Client: What surface does this minibinder cover on its target, the phosphocarrier protein HPr from an Actinomycetota bacterium?

The target sequence is: MTYTASVTVTDQLGLHARPAAQIAKLVKSAIEANPALVVTFKHTSGKQAQAKSALMLMALGAKSGESVEIQIEGTSDEAAAALVADIQGFLIE

The starting binder, 84 residues long, is: SMEFVVRVIFKDVERLPEEEVRKALLFILRNQFGLPVNSPREGYRELMSRPESLSEEQEIVLEFVREFLEKVRRNRGSHGSSNQ

Consultant: It covers a mostly helical face. One target stretch presents H16, A17, R18, A21, Q22 and K25, with K28 just beyond. Another runs from S53 through the nonpolar A54, L55, M56, M58 and A59 to G61. The binder meets them mainly with helices 1, 2 and 4. Every structure and binding outcome here is a prediction from modelled interfaces, not a measurement.

Client: The starting design is our baseline. The first mutant is S1L/L16E. Binder S1 grazes target R18, and binder L16, in a loop, rests on target M56. In the model, does this tighten or loosen the complex?

Consultant: It loosens the modelled complex. L1 finds no lasting contact, E16 only skims target S53 and M56, and binder D12 loses its hydrogen bond to S53 and its packing against L55. A carboxylate is probably a poor partner for methionine, though the two edits are not separated.

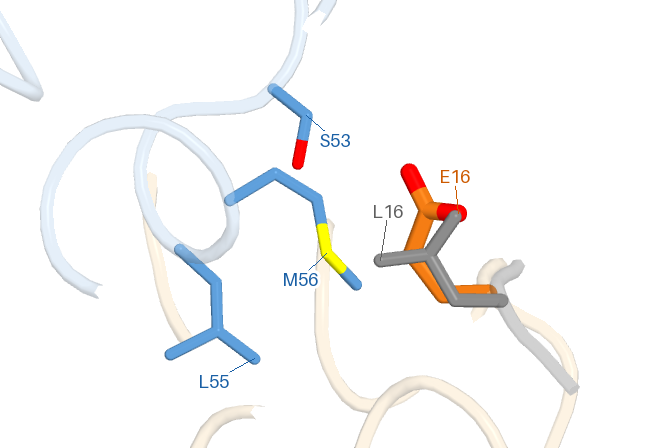
Binder edit L16E beside target S53, L55 and M56, with the old side chain gray, the new one orange and target residues blue. Throughout, dashed lines are the polar contacts of just the one model drawn; the discussion ignores those that don't recur across predictions.

Client: Next is D12M/F27W. Binder D12 hydrogen-bonds to target S53 and the backbone of A54 and L55, while binder F27 lies against target A59 and G61. Tag its prediction as better, worse or tie.

Consultant: Worse, by a wide margin, and the model cannot place the binder reliably. Aspartate suits the exposed backbone amides at the start of a helix, and methionine cannot replace those bonds. That is a plausible cause, but the bulkier tryptophan may also contribute.

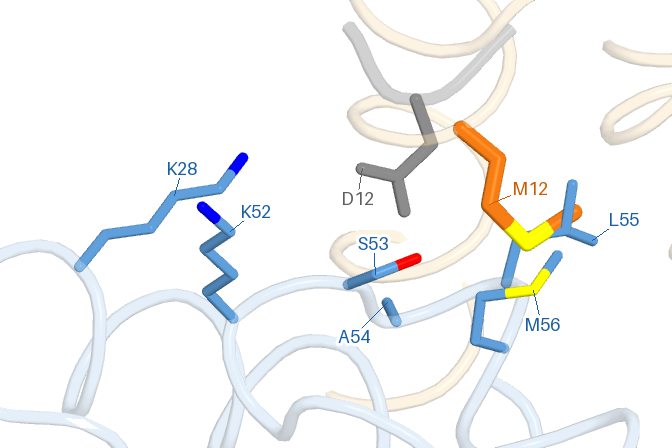
Binder edit D12M, laid onto the earlier design's pose, with target K28 and K52 through M56.

Client: In helix 1, binder V8 touches target A21. Is V8E predicted to bind more tightly or more loosely than the baseline?

Consultant: More tightly, so V8E becomes the baseline. E8 keeps the A21 contact and adds a salt bridge to target K28. Binder I9 also gains contact with target L55, while binder F64 eases off M58. Glutamate likely fits because its carbon stem covers the alanine while its charged tip reaches the lysine.

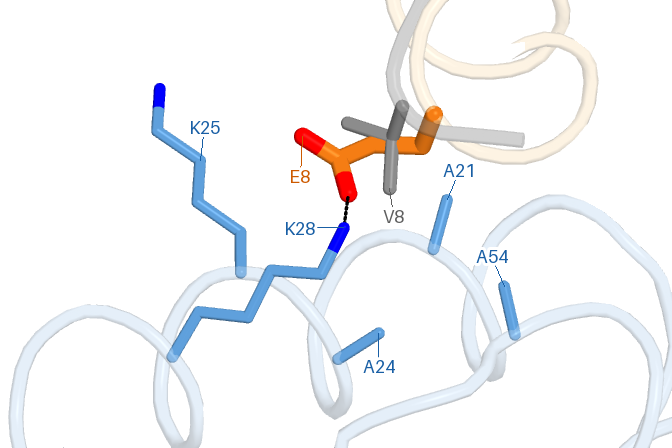
Binder edit V8E with target A21, A24, K25, K28 and A54.

Client: In helix 2, binder I28 sits against target M58. Is I28V a predicted upgrade or downgrade?

Consultant: A large downgrade. V28 still touches M58, so the contacts do not explain the drop. Isoleucine may fill this space more exactly, but that is only an inference.

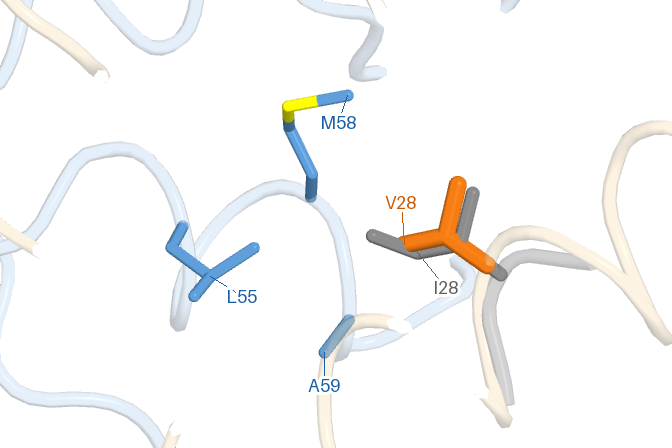
Binder edit I28V with target L55, M58 and A59.

Client: Now F4E/F27S. Binder F4 spreads across target A21, Q22 and K25, and in this baseline binder F27 covers target K47, A59, L60 and G61. What is the expected outcome?

Consultant: Binding is likely impaired. E4 forms a salt bridge with target K25, and S27 hydrogen-bonds to the A59 backbone, but the broad aromatic contacts disappear and binder L16 leaves target M56. The new polar bonds apparently do not repay the lost packing, although this mutant cannot say which ring matters.

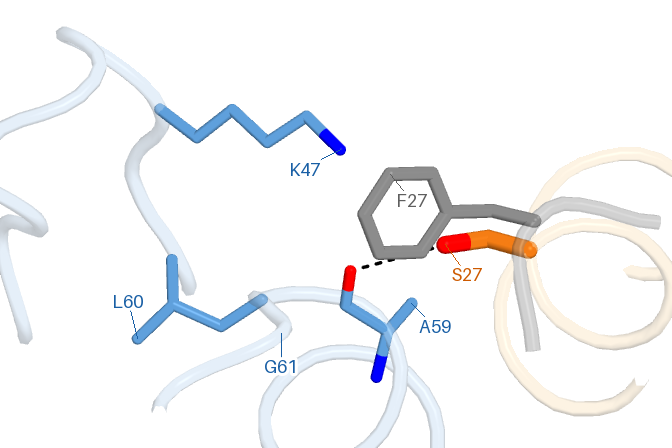
Binder edit F27S with target K47, A59, L60 and G61.

Client: Take K11E/N38K. Binder K11, in helix 1, brushes target K28, and binder N38, in a loop, has no stable target contact. Is the prediction better, worse or the same?

Consultant: About the same, so neither edit is kept. E11 makes a salt bridge with target K28, and K38 stays clear of the target. Binder I28 and F64 gain nonpolar contacts while I9 loses its hold on target A54 and L55, so gains and losses may cancel.

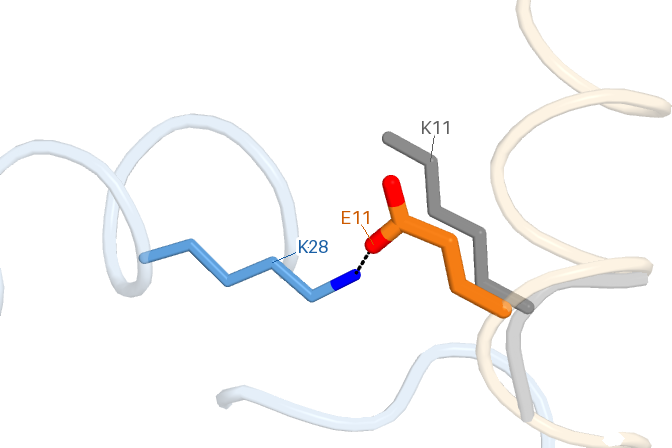
Binder edit K11E with target K28.

Client: Binder S78, in helix 4, makes no persistent contact with the target. Does S78G tighten or loosen the modelled complex?

Consultant: Neither; it is essentially unchanged, and the baseline stays. G78 is also away from the target. Glycine can weaken a helix, but so near the chain's end that probably matters little.

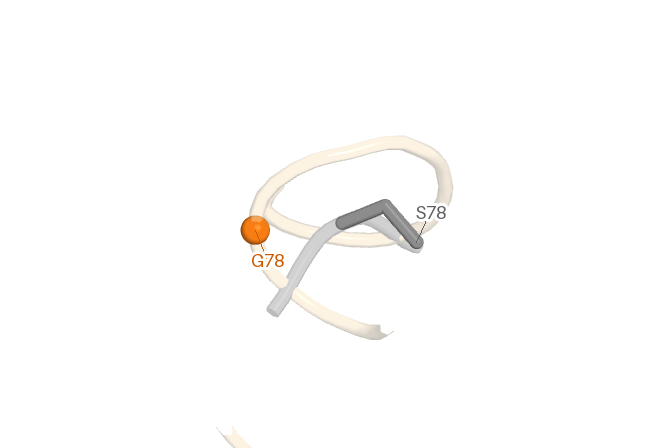
Binder edit S78G, with no target residue near enough to draw.

Client: Consider F4E/F27T. Again, binder F4 covers target A21, Q22 and K25, and binder F27 covers K47 and A59 through G61. Which tag does the model give it: better, worse or tie?

Consultant: Worse. T27 keeps contact with target A59, while E4 only grazes K25. Both losing mutants with a small residue at binder position 27 share F4E, which casts suspicion on that edit without isolating it.

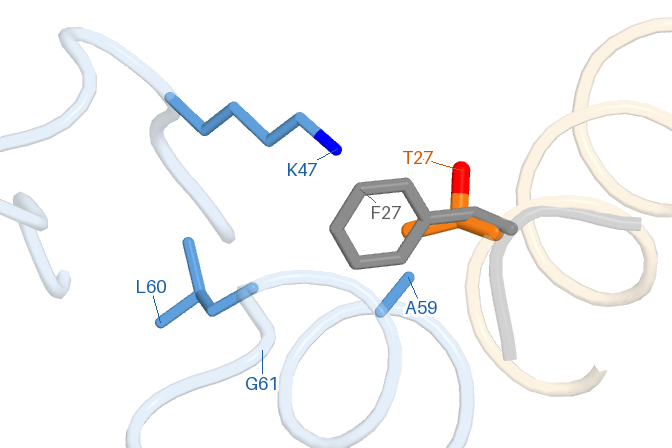
Binder edit F27T with target K47, A59, L60 and G61.

Client: Binder E67, in helix 4, has no regular partner on the target. Should E67A bind more tightly or more loosely?

Consultant: Neither; it is predicted to bind about as well, and it is not kept. A67 has no target partner either. Alanine suits helices, and this charge seems to contribute little to the interface.

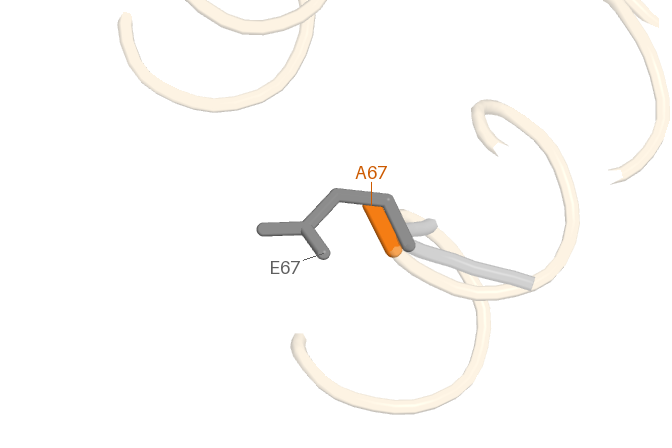
Binder edit E67A, with no target residue near enough to draw.

Client: Then K11P/L16Y. Binder K11 lightly touches target K28, and binder L16 leans on target M56. Upgrade or downgrade in the model?

Consultant: A downgrade. Y16 contacts target S53 and M56, and P11 has no lasting contact. Binder L25 and F64 gain contact with target L55 as I9 loses it. Proline lacks the amide hydrogen a helix needs and may distort helix 1 right beside binder D12, but the tyrosine cannot be cleared.

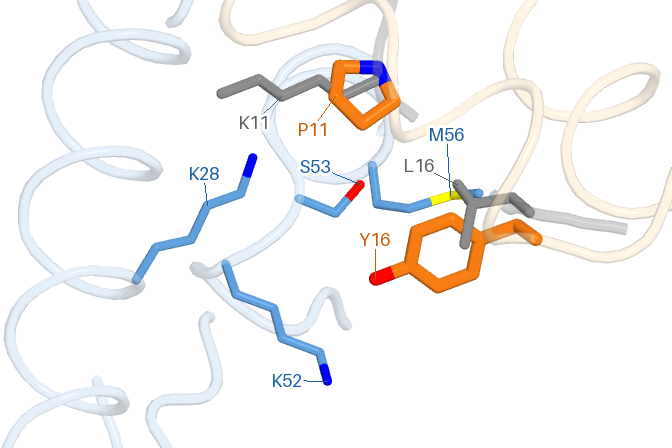
Binder edits L16Y and K11P with target K28, K52, S53 and M56.

Client: Next, K11E/F64V. Binder K11 skims target K28, and binder F64, in helix 4, now just brushes target M58. Give me the expected outcome against the baseline.

Consultant: Likely much improved, and both edits join V8E in the baseline. E11 forms a salt bridge with target K28, and V64 makes no lasting target contact. Binder E8 gains contact with target A24, while I9 loses A54. Replacing like charges with opposite ones is sensible, yet K11E only tied when paired with N38K. The smaller valine may let the helices settle differently, but the contacts do not explain the size of the gain, so the credit belongs to the pair.

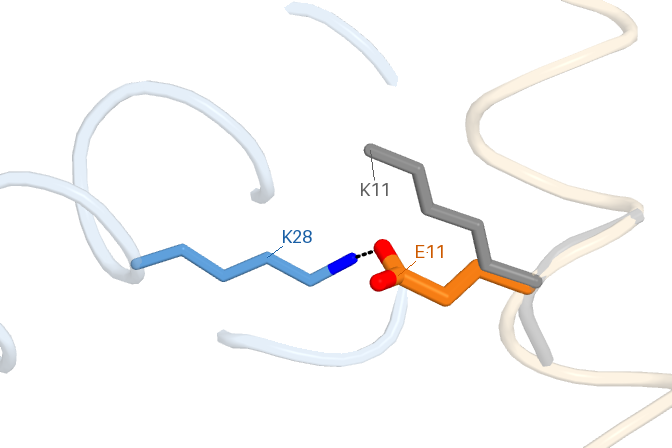
Binder edit K11E with target K28.

Client: What about E8Q/E11M? Both binder glutamates form salt bridges with target K28, and E8 also lies along A21, A24 and K25. Is it predicted to be better, worse or the same?

Consultant: The same, roughly, so the glutamates stay. Q8 keeps the A21 contact and hydrogen-bonds to target K28, while M11 only brushes that lysine. The salt bridges therefore look dispensable here, perhaps because a neutral polar partner serves K28 well enough.

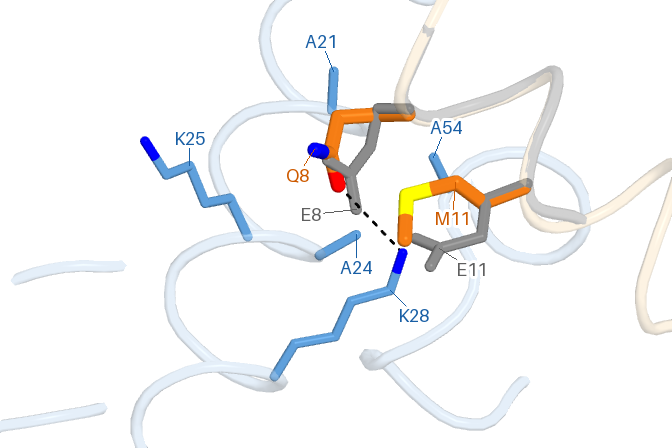
Binder edits E8Q and E11M with target A21, A24, K25, K28 and A54.

Client: Now E8I/L25R. Binder E8 spans target A21, A24 and K25 and pairs with K28. Binder L25, in helix 2, grazes target L55. Does the modelled complex tighten or loosen?

Consultant: It loosens greatly, with no dependable bound arrangement. Isoleucine cannot bond to target K28, but the similar valine gave a workable starting pose. That makes arginine suspect too, since it brings charge near target L55 and may disturb the binder's own packing.

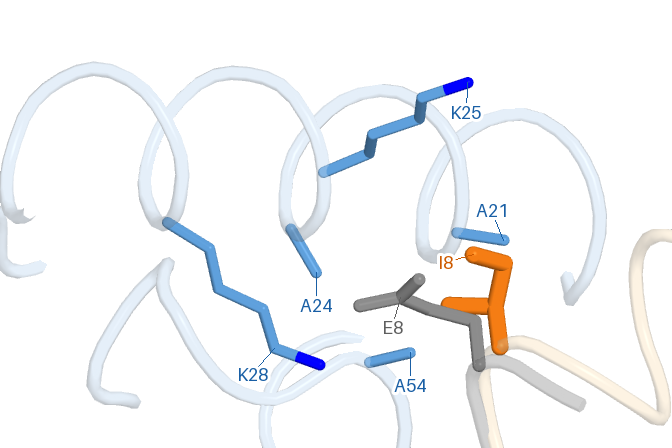
Binder edit E8I with target A21, A24, K25, K28 and A54.

Client: Take E8Y/E57F. Binder E8 has those same contacts, from target A21 to K28. Binder E57, in helix 4, nestles against target H16 and A17, hydrogen-bonding to the histidine and the A17 backbone. Tag the prediction: better, worse or tie.

Consultant: Far worse, and again the binder's placement is uncertain. Phenylalanine cannot make the hydrogen bonds of E57, and tyrosine may crowd position 8. Either could be responsible.

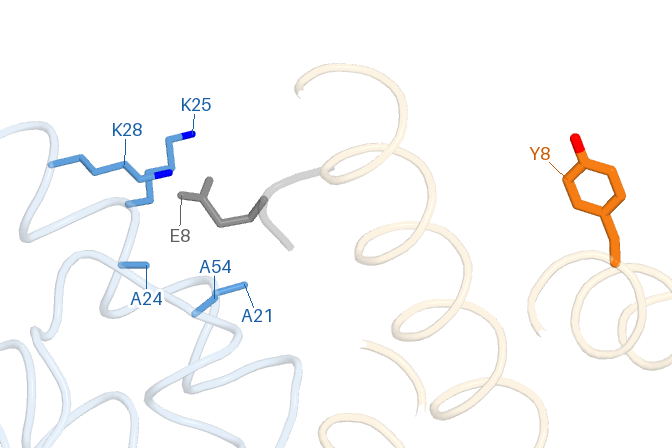
Binder edit E8Y, laid onto the earlier design's pose, with target A21, A24, K25, K28 and A54.

Client: Next is I28W/N31D, both in helix 2. Binder I28 meets target M58, and binder N31 lightly touches target G61 and K63. Is predicted binding tighter or looser?

Consultant: Looser. W28 reaches target A17, L55 and M58, and D31 forms a salt bridge with K63, so the added contacts do not account for the result. Together with I28V, this suggests that position 28 needs a particular shape, though N31D could share the blame.

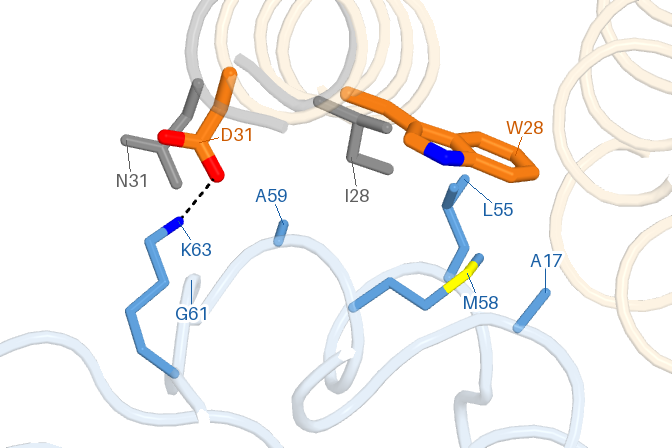
Binder edits I28W and N31D with target A17, L55, M58, A59, G61 and K63.

Client: Consider V5T/Q32E. Binder V5 sits against target A17, R18 and A21, and binder Q32 skims target L13 and H16. Does the model see an upgrade or a downgrade?

Consultant: Neither; it is a sideways move and is not carried forward. T5 keeps A17 and A21 but loses R18, while E32 pairs with target K63. Threonine's valine-like shape probably preserves most of the fit, and the new salt bridge brings no evident net gain.

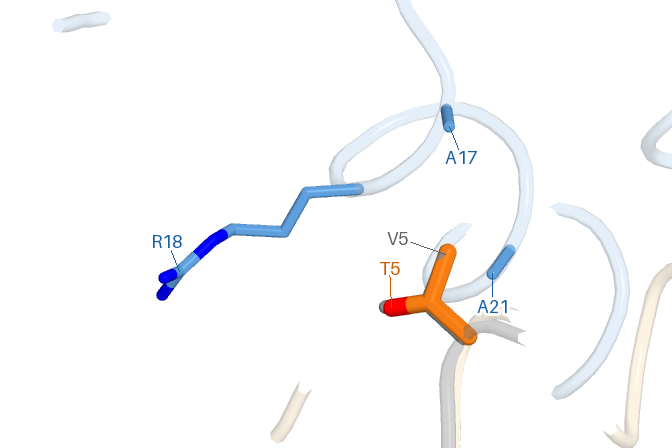
Binder edit V5T with target A17, R18 and A21.

Client: Then V21A/E57Q. Binder V21, in helix 2, touches target L55, and binder E57 hydrogen-bonds to target H16 and the A17 backbone. What outcome is expected?

Consultant: Binding is likely much impaired. Binder A21 no longer reaches target L55. Q57 keeps its bond to H16 but loses both the backbone bond and the packing at A17. Fresh contacts from binder I9 and Q32 do not compensate. A carboxylate may be needed at that backbone amide, which would also fit E57F, but the lost L55 contact could matter too.

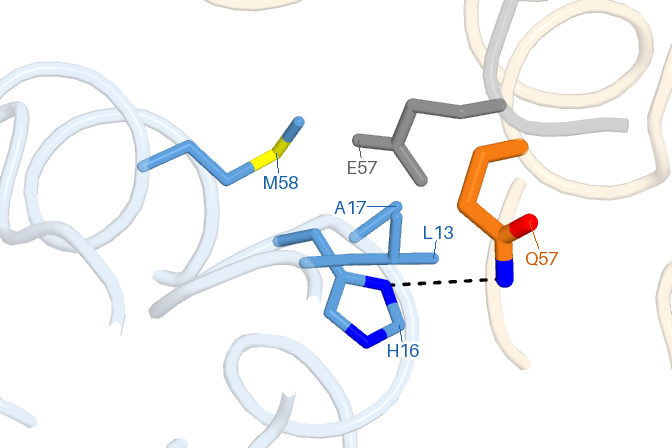
Binder edit E57Q with target L13, H16, A17 and M58.

Client: Now F27A alone. Binder F27 lies over target A59, L60 and G61. Is the predicted binding better, worse or the same?

Consultant: About the same, and the baseline stands. A27 only grazes target K47 and A59, so the ring appears to add little. That points further toward F4E in the earlier losses, although those mutants had a different baseline.

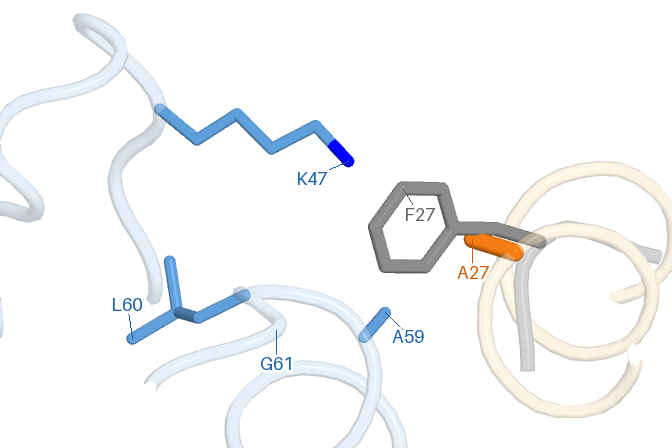
Binder edit F27A with target K47, A59, L60 and G61.

Client: And F27Q, replacing that same ring over target A59, L60 and G61? Does it tighten or loosen the modelled complex?

Consultant: Neither, so it is not adopted. Q27 just brushes target K47 and A59, and binder I28 gains contact with A59. This spot seems to accept small and polar side chains as well as phenylalanine.

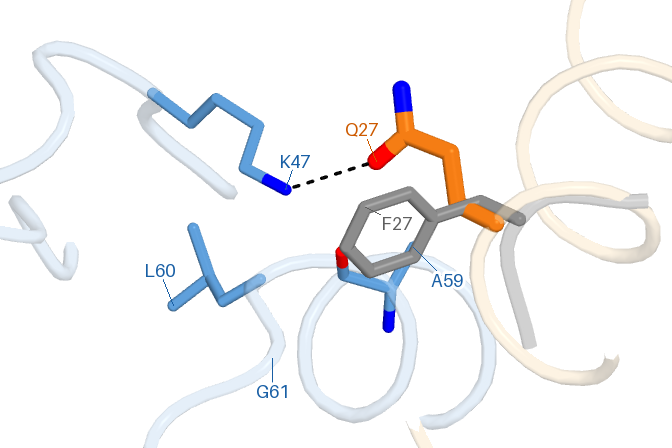
Binder edit F27Q with target K47, A59, L60 and G61.

Client: Which design is best overall?

Consultant: V8E/K11E/F64V, which is predicted to bind far better than the start. Its modelled interface is confident and also includes a salt bridge from binder E56 to target R18.

Its sequence is: SMEFVVREIFEDVERLPEEEVRKALLFILRNQFGLPVNSPREGYRELMSRPESLSEEQEIVLEVVREFLEKVRRNRGSHGSSNQ

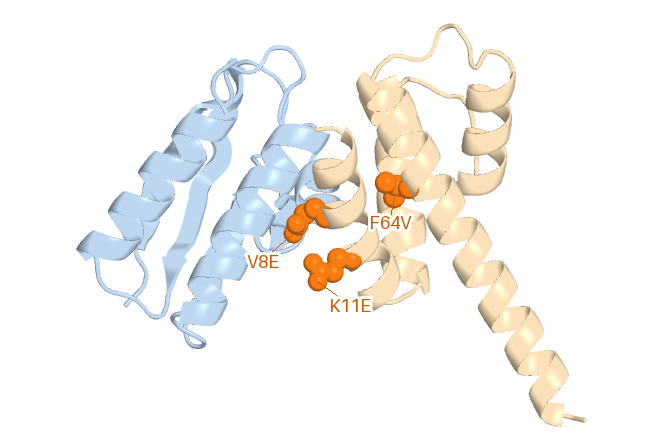
The whole final complex, with the target pale blue, the binder pale orange and side chains that differ from the start as orange spheres.

Client: So what does this target want from a binder?

Consultant: The predictions favor carboxylates at binder D12 and E57, where they bond to target S53, H16 and the nearby backbone. They also favor nonpolar cover: binder F4 over target A21, Q22 and K25, L16 on M56, V21 on L55 and I28 on M58. Of these, only I28 is tested alone, so the others are inferences from paired edits.

Facing target K28, they favor glutamate at binder position 8, and glutamate at 11 together with valine at 64, although glutamine at 8 with methionine at 11 does about as well. Binder positions 27, 67 and 78 tolerate the single edits tried.

The predictions argue against shortening binder I28 and, less certainly, against proline in helix 1, arginine at position 25 and trading nonpolar cover for charge. An extra salt bridge alone is no reason to expect tighter binding.